Antibody variants against a glutaredoxin domain-containing protein

Our target is a glutaredoxin domain-containing protein from Bacillota: MVTFYGSHICGGCREAKELFAQKGFSDFQFVEITESTDNLRAFLQLRDHREELRQAREAGMIGIPCFVREDGSITLEAADVLKEAGLGC

Our first reference is this antibody Fv, with each chain numbered sequentially: VH: EVQLVESGGGLVQPGRSLRLSCTASGFKFSNHNMDWVRQAPGKGLEWVAEIYPKAQGGHTEYAESVKGRFTISRDDSKSIVYLQMNSLRTEDTALYYCTREQIDGGFGLLRAGMDVWGKGTTVTVSS VL: DIQMTQSPSSVSASVGDRVTITCRASQSILSYLNWYQQKPGKAPKLLIYKASNLQSGVPSRFSGSGSGTDFTLTISSLQPEDFASYFCQQDVFTPFTFGGGTKVEME

Modelled complex:
Amino acid sequence: MVTFYGSHICGGCREAKELFAQKGFSDFQFVEITESTDNLRAFLQLRDHREELRQAREAGMIGIPCFVREDGSITLEAADVLKEAGLGC
Amino acid sequence: EVQLVESGGGLVQPGRSLRLSCTASGFKFSNHNMDWVRQAPGKGLEWVAEIYPKAQGGHTEYAESVKGRFTISRDDSKSIVYLQMNSLRTEDTALYYCTREQIDGGFGLLRAGMDVWGKGTTVTVSS
Amino acid sequence: DIQMTQSPSSVSASVGDRVTITCRASQSILSYLNWYQQKPGKAPKLLIYKASNLQSGVPSRFSGSGSGTDFTLTISSLQPEDFASYFCQQDVFTPFTFGGGTKVEME
């Protein structure tokens, strides 16, 4: 199961959810970072420290959507998640 | 100012190898997905390979027509992307472009087209 | 693989004409559709990304529309420098795929 950090008001996050729905992918837990300070704090542990988010930090970007795999590795591309699930194209 | 310059093309016989290089300048190379796209004489565009930033795992993807024969790689310290082409066939004859993927709305979030192209390097495979 | 079907393959037009080019994807690509211009002997140039976003430095007579499977590039008033080939391309999933191209040529 993939952890999907994002926000309902983020365009890229809505696009990722739409792509997952179109491909029938549901094996993820959405963590809404703008509706809960606990969720935001959990995301900030990744955003502030992970190398995969360094470019987002340097550019002043939030770094969402952010997908955390079961092994703790991170991708910022919804298509990667789908391909790993056998649903890419 | 932003530039991609390909090199390493030439005339080779089928079954031989070539290595293409693409030297990048004027931007933070390590932040970008990089691609190779080819165009056979008088034909359309065909995507060949993609490589992710090292920070994103350095993953590679290939067109089915080149999988197992071509290898894309990058050297971020030199700002160079390579294409190692083994077991070349006549159908690999093309102008090979190096391209940069545009970042829109944040680093690595969403693909937004190939915004920088080199002039290409010609590979001719004939007996 | 996602096939991109582009039409027409060529169009003859005059300076000042409105030119419309269409691109159809074999499955939904949301808005992950880009348009490129290529002149003879030159590399492609990005015009439109994510279906409707005008690339910096591209004249406002170019516009893109569509989502899902059907997309359109429009040149509102053709200029002499617009005689070229145009390609659509999807980048939602690898392999990235291009349309077959549309050559816009002087009538």
């Amino acid at each position: 199961m993939v952890t999907f950090y994002g926000s309902h008001i983020c365009g890229g996050c809505r696009e990722a959810k739409e792509l997952f729905a179109q491909k029938g992918f549901s094996d993820f837990q959405f963590v809404e970072i703008t509706e809960s300070t606990d969720n935001l704090r959990a995301f900030l542990q990744l955003r502030d420290h992970r190398e995969e988010l360094r470019q987002a930090r340097e550019a002043g970007m939030i770094g969402i959507p952010c997908f955390v795999r079961e092994d703790g590795s991170i991708t910022l591309e919804a298509a990667d998640v789908l391909k790993e699930a056998g649903l890419g194209c | 100012e932003v530039q991609l310059v390909e090199s390493g093309g030439g005339l080779v016989q089928p079954g031989r190898s070539l290595r293409l290089s693409c030297t990048a300048s004027g931007f933070k190379f390590s932040n970008h997905n990089m691609d190779w796209v080819r165009q056979a004489p008088g034909k359309g565009l065909e995507w060949v390979a993609e490589i992710y930033p090292k920070a994103q795992g350095g993953h590679t993807e290939y067109a089915e027509s080149v999988k197992g024969r071509f290898t894309i790689s990058r050297d971020d310290s030199k700002s160079i992307v390579y294409l190692q082409m083994n077991s070349l066939r006549t159908e690999d004859t093309a102008l090979y472009y190096c391209t940069r993927e545009q970042i829109d709305g944040g680093f690595g979030l969403l693909r937004a087209g190939m915004d920088v192209w080199g002039k290409g390097t010609t590979v001719t495979v004939s007996s | 693989d996602i096939q991109m079907t582009q039409s027409p393959s060529s169009v003859s037009a005059s300076v000042g004409d409105r030119v419309t080019i269409t691109c159809r994807a074999s499955q939904s690509i949301l808005s992950y559709l880009n348009w490129y211009q290529q002149k003879p002997g030159k590399a492609p140039k990005l015009l439109i990304y994510k279906a409707s976003n005008l690339q910096s430095g591209v004249p406002s007579r170019f516009s893109g529309s569509g989502s899902g499977t059907d997309f359109t590039l429009t040149i509102s008033s053709l200029q002499p420098e617009d005689f070229a080939s145009y390609f659509c391309q999807q980048d939602v999933f690898t392999p990235f795929t291009f349309g077959g191209g549309t050559k816009v040529e002087m009538e």

None of these antibodies has been made or assayed, so every structure and binding effect is a prediction.

We begin with VL T94D, in CDR-L3. The threonine hydrogen-bonds to the target's K83 through both its backbone and its side chain. With aspartate, predicted binding is much weaker, and no reliable complex emerges. An acid beside a lysine sounds attractive, but threonine's particular geometry may matter more than charge.

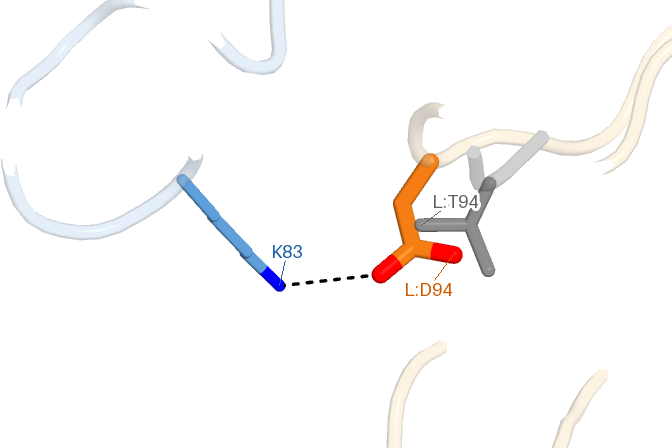
VL T94D beside the target's K83, with the old side chain in gray, the new one in orange and the target in blue. Throughout, dashed lines are the polar contacts of just the one model drawn; the discussion ignores those that don't recur across predictions.

At the same position, VL T94Y trades the threonine and its hydrogen bonds to target K83 for a ring that also carries a hydroxyl. This swap is predicted to impair binding severely, again leaving the antibody's placement uncertain. Tyrosine holds its hydroxyl much farther out, so both results suggest a need for a short, neutral side chain. We keep threonine.

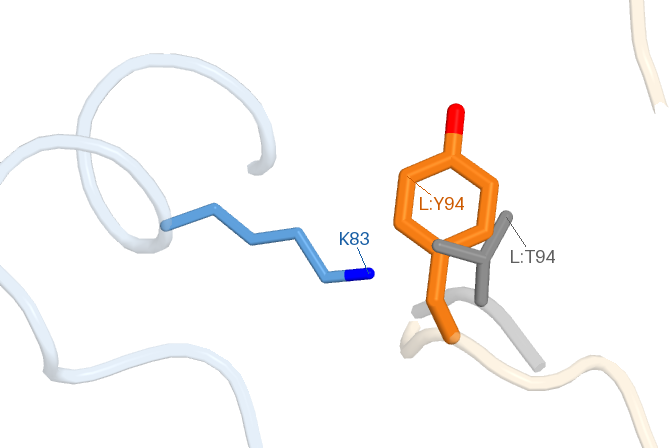
VL T94Y overlaid on the reference pose, near the target's K83.

Now take VH R111Y, in CDR-H3, where the arginine only grazes the target's E77 and A79. Predicted binding is far weaker, with no trustworthy pose to inspect. Such light contacts hardly explain the loss, though a positive charge near the glutamate may be useful.

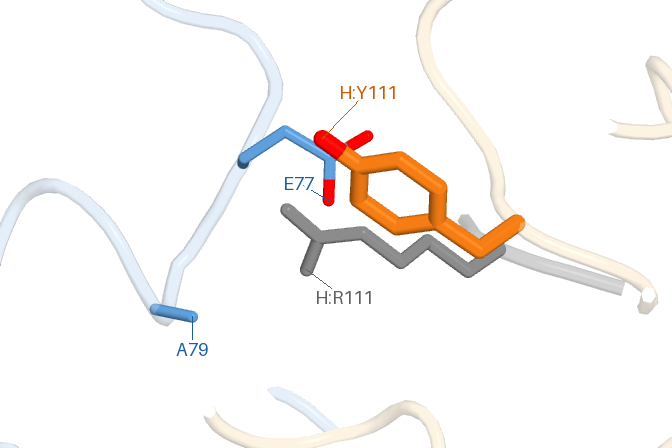
VH R111Y overlaid on the reference pose, with target residues E77 and A79.

Back in CDR-L3, we try VL F93M. The phenylalanine sits among the target's L19, K23, A79, L82, G88 and C89. Methionine is predicted to impair binding greatly, and the complex cannot be modelled with confidence. It is hydrophobic too, but a flexible chain probably cannot fill this site as a broad, rigid ring does.

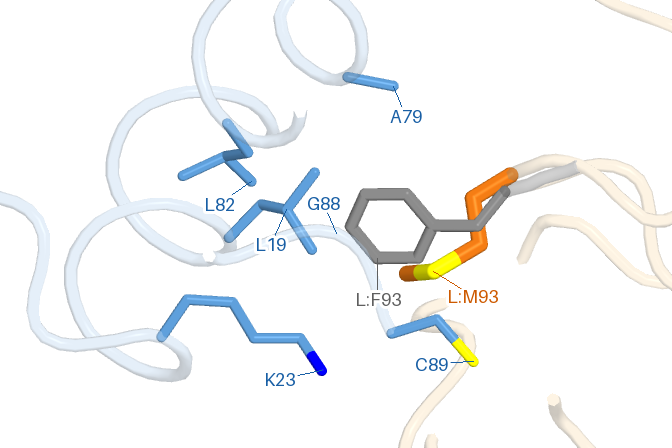
VL F93M on the reference pose, amid target residues L19, K23, A79, L82, G88 and C89.

The next step, VL L30V, shortens a CDR-L1 leucine that rests against E18 and L19 on a target helix. Predicted binding is stronger. Valine keeps both contacts and adds the target's E15, perhaps because its compact shape lets the loop settle closer to the helix. This variant becomes the reference.

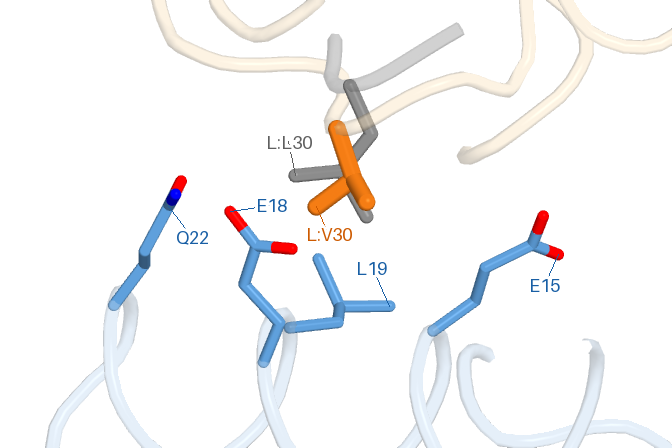
VL L30V with the target's E15, E18, L19 and Q22.

In CDR-H2, VH Q56K replaces a glutamine that lies against the target's E52 and hydrogen-bonds to its backbone. The swap is predicted to impair binding. Lysine merely brushes target Q55, and neighboring VH A55 loses its contact with target E51. Even near acidic residues, a well-placed amide seems to be worth more than a positive charge, and glutamine stays.

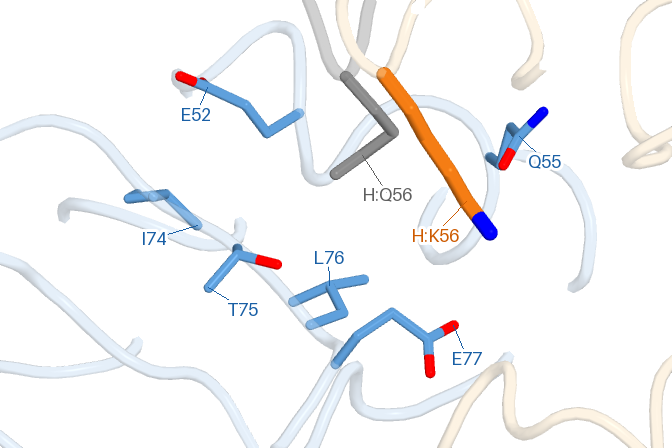
VH Q56K with target residues E52, Q55 and I74 through E77.

Consider VL Y32D, in CDR-L1. The tyrosine makes only glancing contact with the target's E15 and L19. Here predicted binding is much weaker, and there is no dependable model of the complex. A plausible reading is that aspartate removes the cover of a ring while bringing a negative charge close to that glutamate.

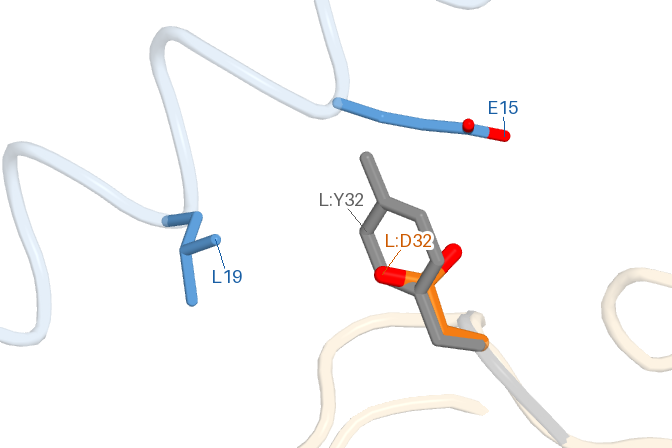
VL Y32D overlaid on the reference pose, beside the target's E15 and L19.

VH D104E lengthens an acidic CDR-H3 residue that just reaches the target's M61. Predicted binding is essentially unchanged. The glutamate finds no lasting partner. Elsewhere, VH F107 gains a backbone-to-backbone hydrogen bond with target I62, while VH A55 comes away from target E51. Either acid appears acceptable, and we stay with the reference.

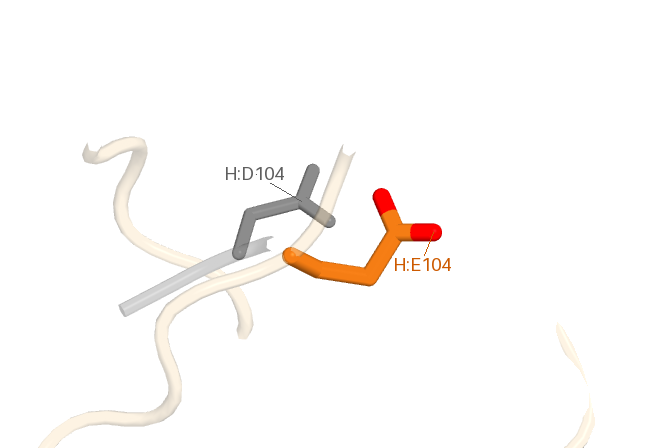
VH D104E, with no target residue near enough to be shown.

We return to CDR-H2 for VH Y52R. The tyrosine leans on the target's D80 and hydrogen-bonds to it. Arginine is predicted to improve binding. It forms a salt bridge with that aspartate, and the loop also engages target Q55, through packing by VH P53 and A55 and a hydrogen bond from VH Q56. The charge pair probably helps seat the whole loop. We carry this swap forward alongside VL L30V.

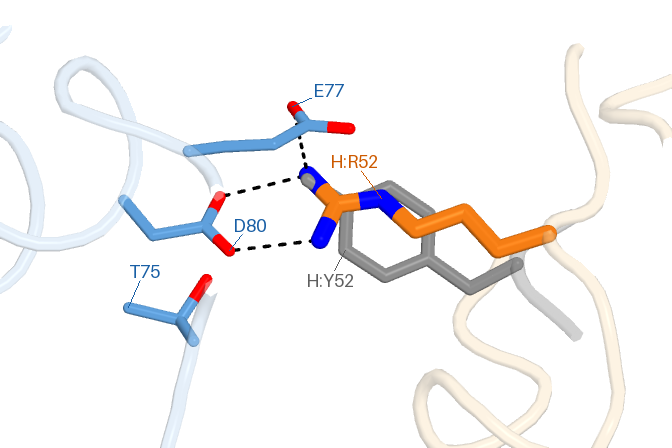
VH Y52R with the target's T75, E77 and D80.

A little farther along, VH A55D puts an acid in place of the alanine that now touches target Q55. Predicted binding is far weaker. The aspartate does form a salt bridge with target R54, but it also presses against target E51. Farther away, VH L109 loses target M61, and VL F93 gains target K83 but loses L19. Repulsion from the glutamate or a shifted pose may outweigh the new bridge, and we keep alanine.

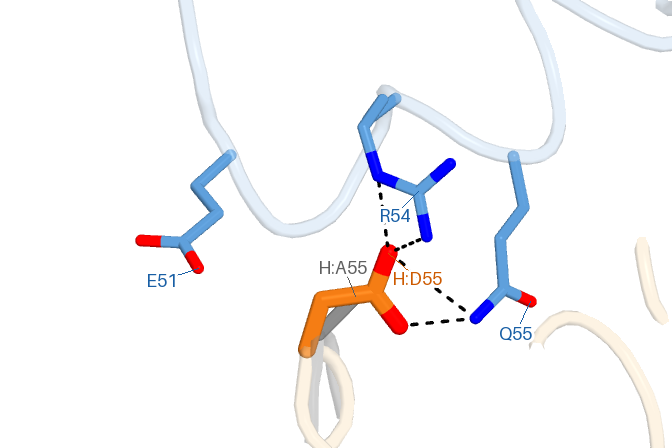
VH A55D among target residues E51, R54 and Q55.

With VL F93G, we remove the ring that nestles among the target's L19, K23, A79, L82, G88 and C89. The swap is predicted to impair binding sharply. Glycine retains only faint contact with target A79 and C89. It presumably leaves a cavity and loosens the loop, and together with methionine it argues that the ring itself matters.

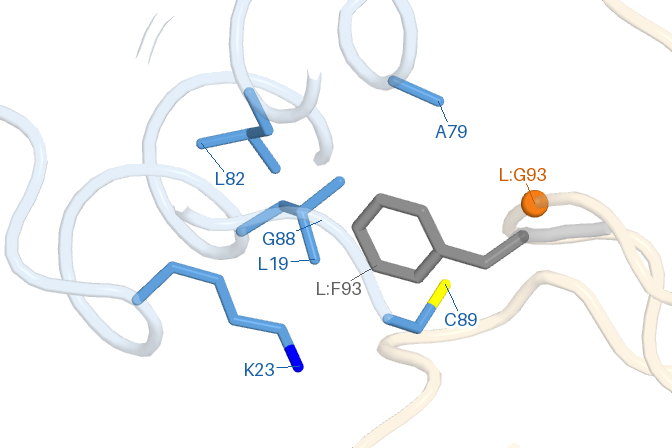
VL F93G with the target's L19, K23, A79, L82, G88 and C89.

Over in CDR-L2, VL K50L replaces a lysine that forms a salt bridge with the target's E15. Predicted binding becomes much weaker. Leucine makes no consistent contact, and VL F93 slips off target L19, although VH G106 gains a backbone hydrogen bond with target I62. The likely cost is the lost charge pair, which a hydrocarbon cannot replace.

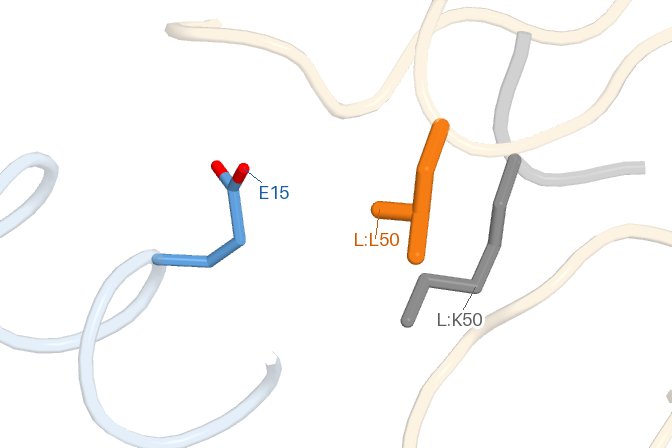
VL K50L next to the target's E15.

Our next step is VH R52H, at the arginine paired with target D80. Histidine is predicted to impair binding heavily. The salt bridge disappears, and the ring only skims target E77. Tyrosine and arginine can both reach the aspartate, whereas histidine is probably too short, as well as mostly uncharged. Arginine remains.

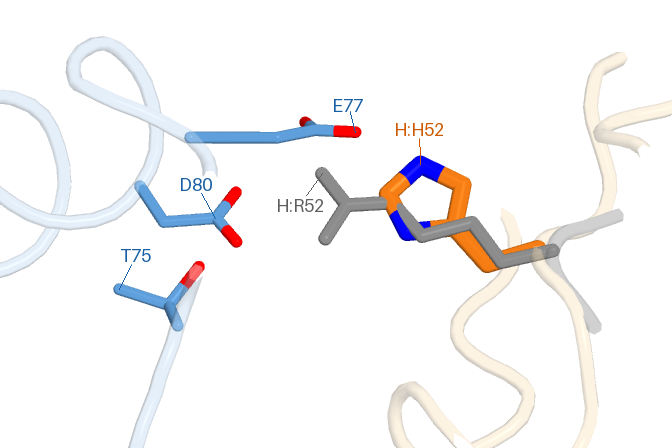
VH R52H with target residues T75, E77 and D80.

VH R111I revisits the CDR-H3 arginine, which in the current reference forms a salt bridge with target E77. With isoleucine, predicted binding is far weaker, and no convincing pose appears. Neither an aromatic nor an aliphatic replacement serves here, which points to a need for arginine's charge and reach.

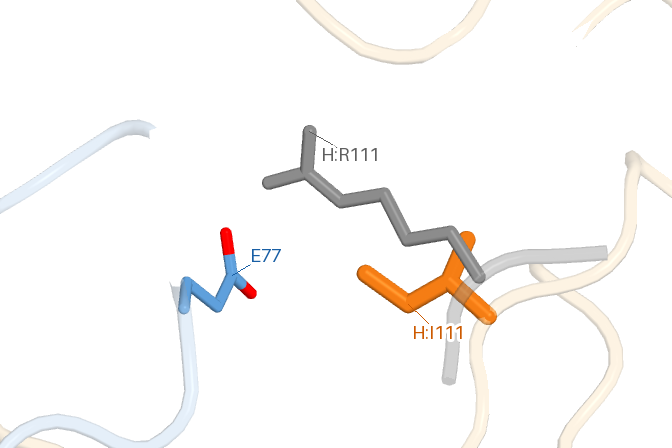
VH R111I overlaid on the reference pose, near the target's E77.

In the same loop, VH G108A adds a methyl group to a glycine whose backbone hydrogen-bonds with that of target I64. Predicted binding stays about the same. That bond survives, although VH F107 loses its backbone bond to target I62 and VL F93 loses contact with target L19. The position seems to work through its main chain, with room for a methyl. The reference keeps glycine.

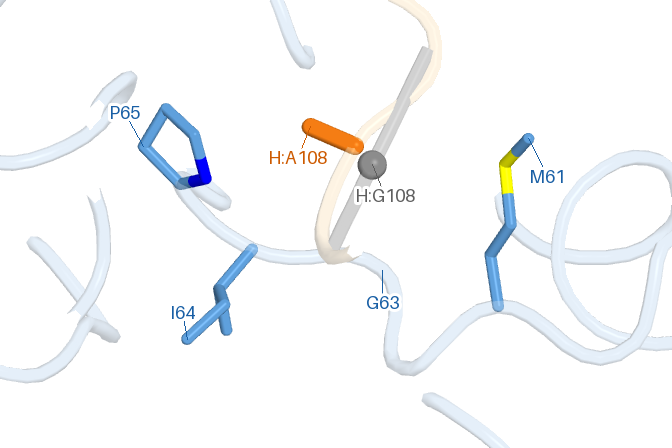
VH G108A with the target's M61, G63, I64 and P65.

Nearby, VH L110Q puts a polar amide in place of a leucine lying against the target's G12 and P65. This swap is predicted to improve binding greatly. Of those two contacts, glutamine keeps the proline. Meanwhile VH N31 gains a hydrogen bond to target E58, and VH L109 loses target M61. These changes do not readily explain so large a gain, though a polar group may suit a partly exposed spot. We adopt the swap.

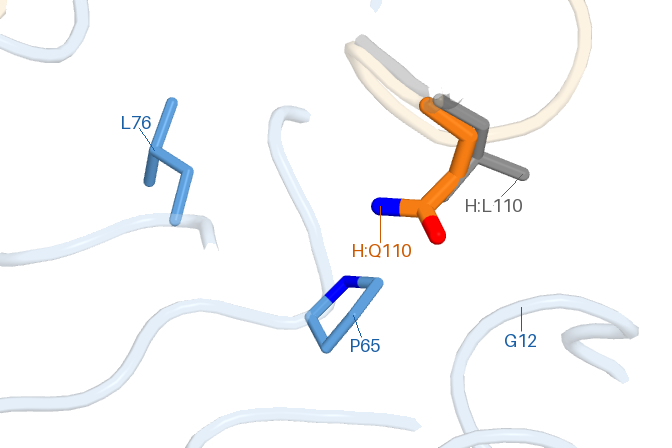
VH L110Q with target residues G12, P65 and L76.

The best design of the series is therefore VL L30V + VH Y52R + VH L110Q. Its interface is modelled with confidence, and its predicted binding is much stronger than that of the starting antibody.

Here is its sequence: VH: EVQLVESGGGLVQPGRSLRLSCTASGFKFSNHNMDWVRQAPGKGLEWVAEIRPKAQGGHTEYAESVKGRFTISRDDSKSIVYLQMNSLRTEDTALYYCTREQIDGGFGLQRAGMDVWGKGTTVTVSS VL: DIQMTQSPSSVSASVGDRVTITCRASQSIVSYLNWYQQKPGKAPKLLIYKASNLQSGVPSRFSGSGSGTDFTLTISSLQPEDFASYFCQQDVFTPFTFGGGTKVEME

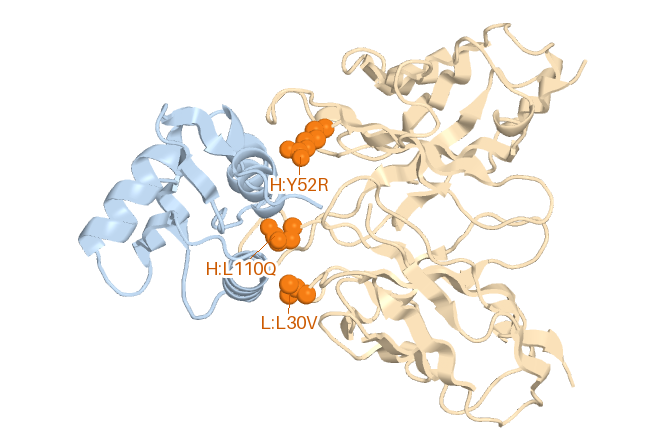
The whole final complex, with the target in pale blue, the antibody in pale orange and the side chains that differ from the start as orange spheres.

So what does this target want from a binder? The predictions favor long, positive side chains facing its acids: VH R52 at target D80, VH R111 at target E77 and VL K50 at target E15. They also favor phenylalanine at VL 93, filling the site around the target's L19, A79 and L82. Along the helix carrying target E15, they prefer a compact valine at VL 30 and the tyrosine at VL 32.

Neutral polar side chains are favored elsewhere, with threonine at VL 94 and glutamine at both VH 56 and VH 110. In the final model, CDR-H3 also pairs its backbone with target residues I62 to I64, while VH F107 rests against the target's I9 and C10, though no swap tests that ring. Modest changes at VH 104 and VH 108 make little predicted difference.

The predictions argue against removing those positive charges, giving up the ring at VL 93, or placing aspartate at VL 32, VL 94 or VH 55. An opposite charge nearby is not reason enough to add one: lysine at VH 56 finds no partner, and aspartate at VH 55 makes its salt bridge yet leaves predicted binding far weaker.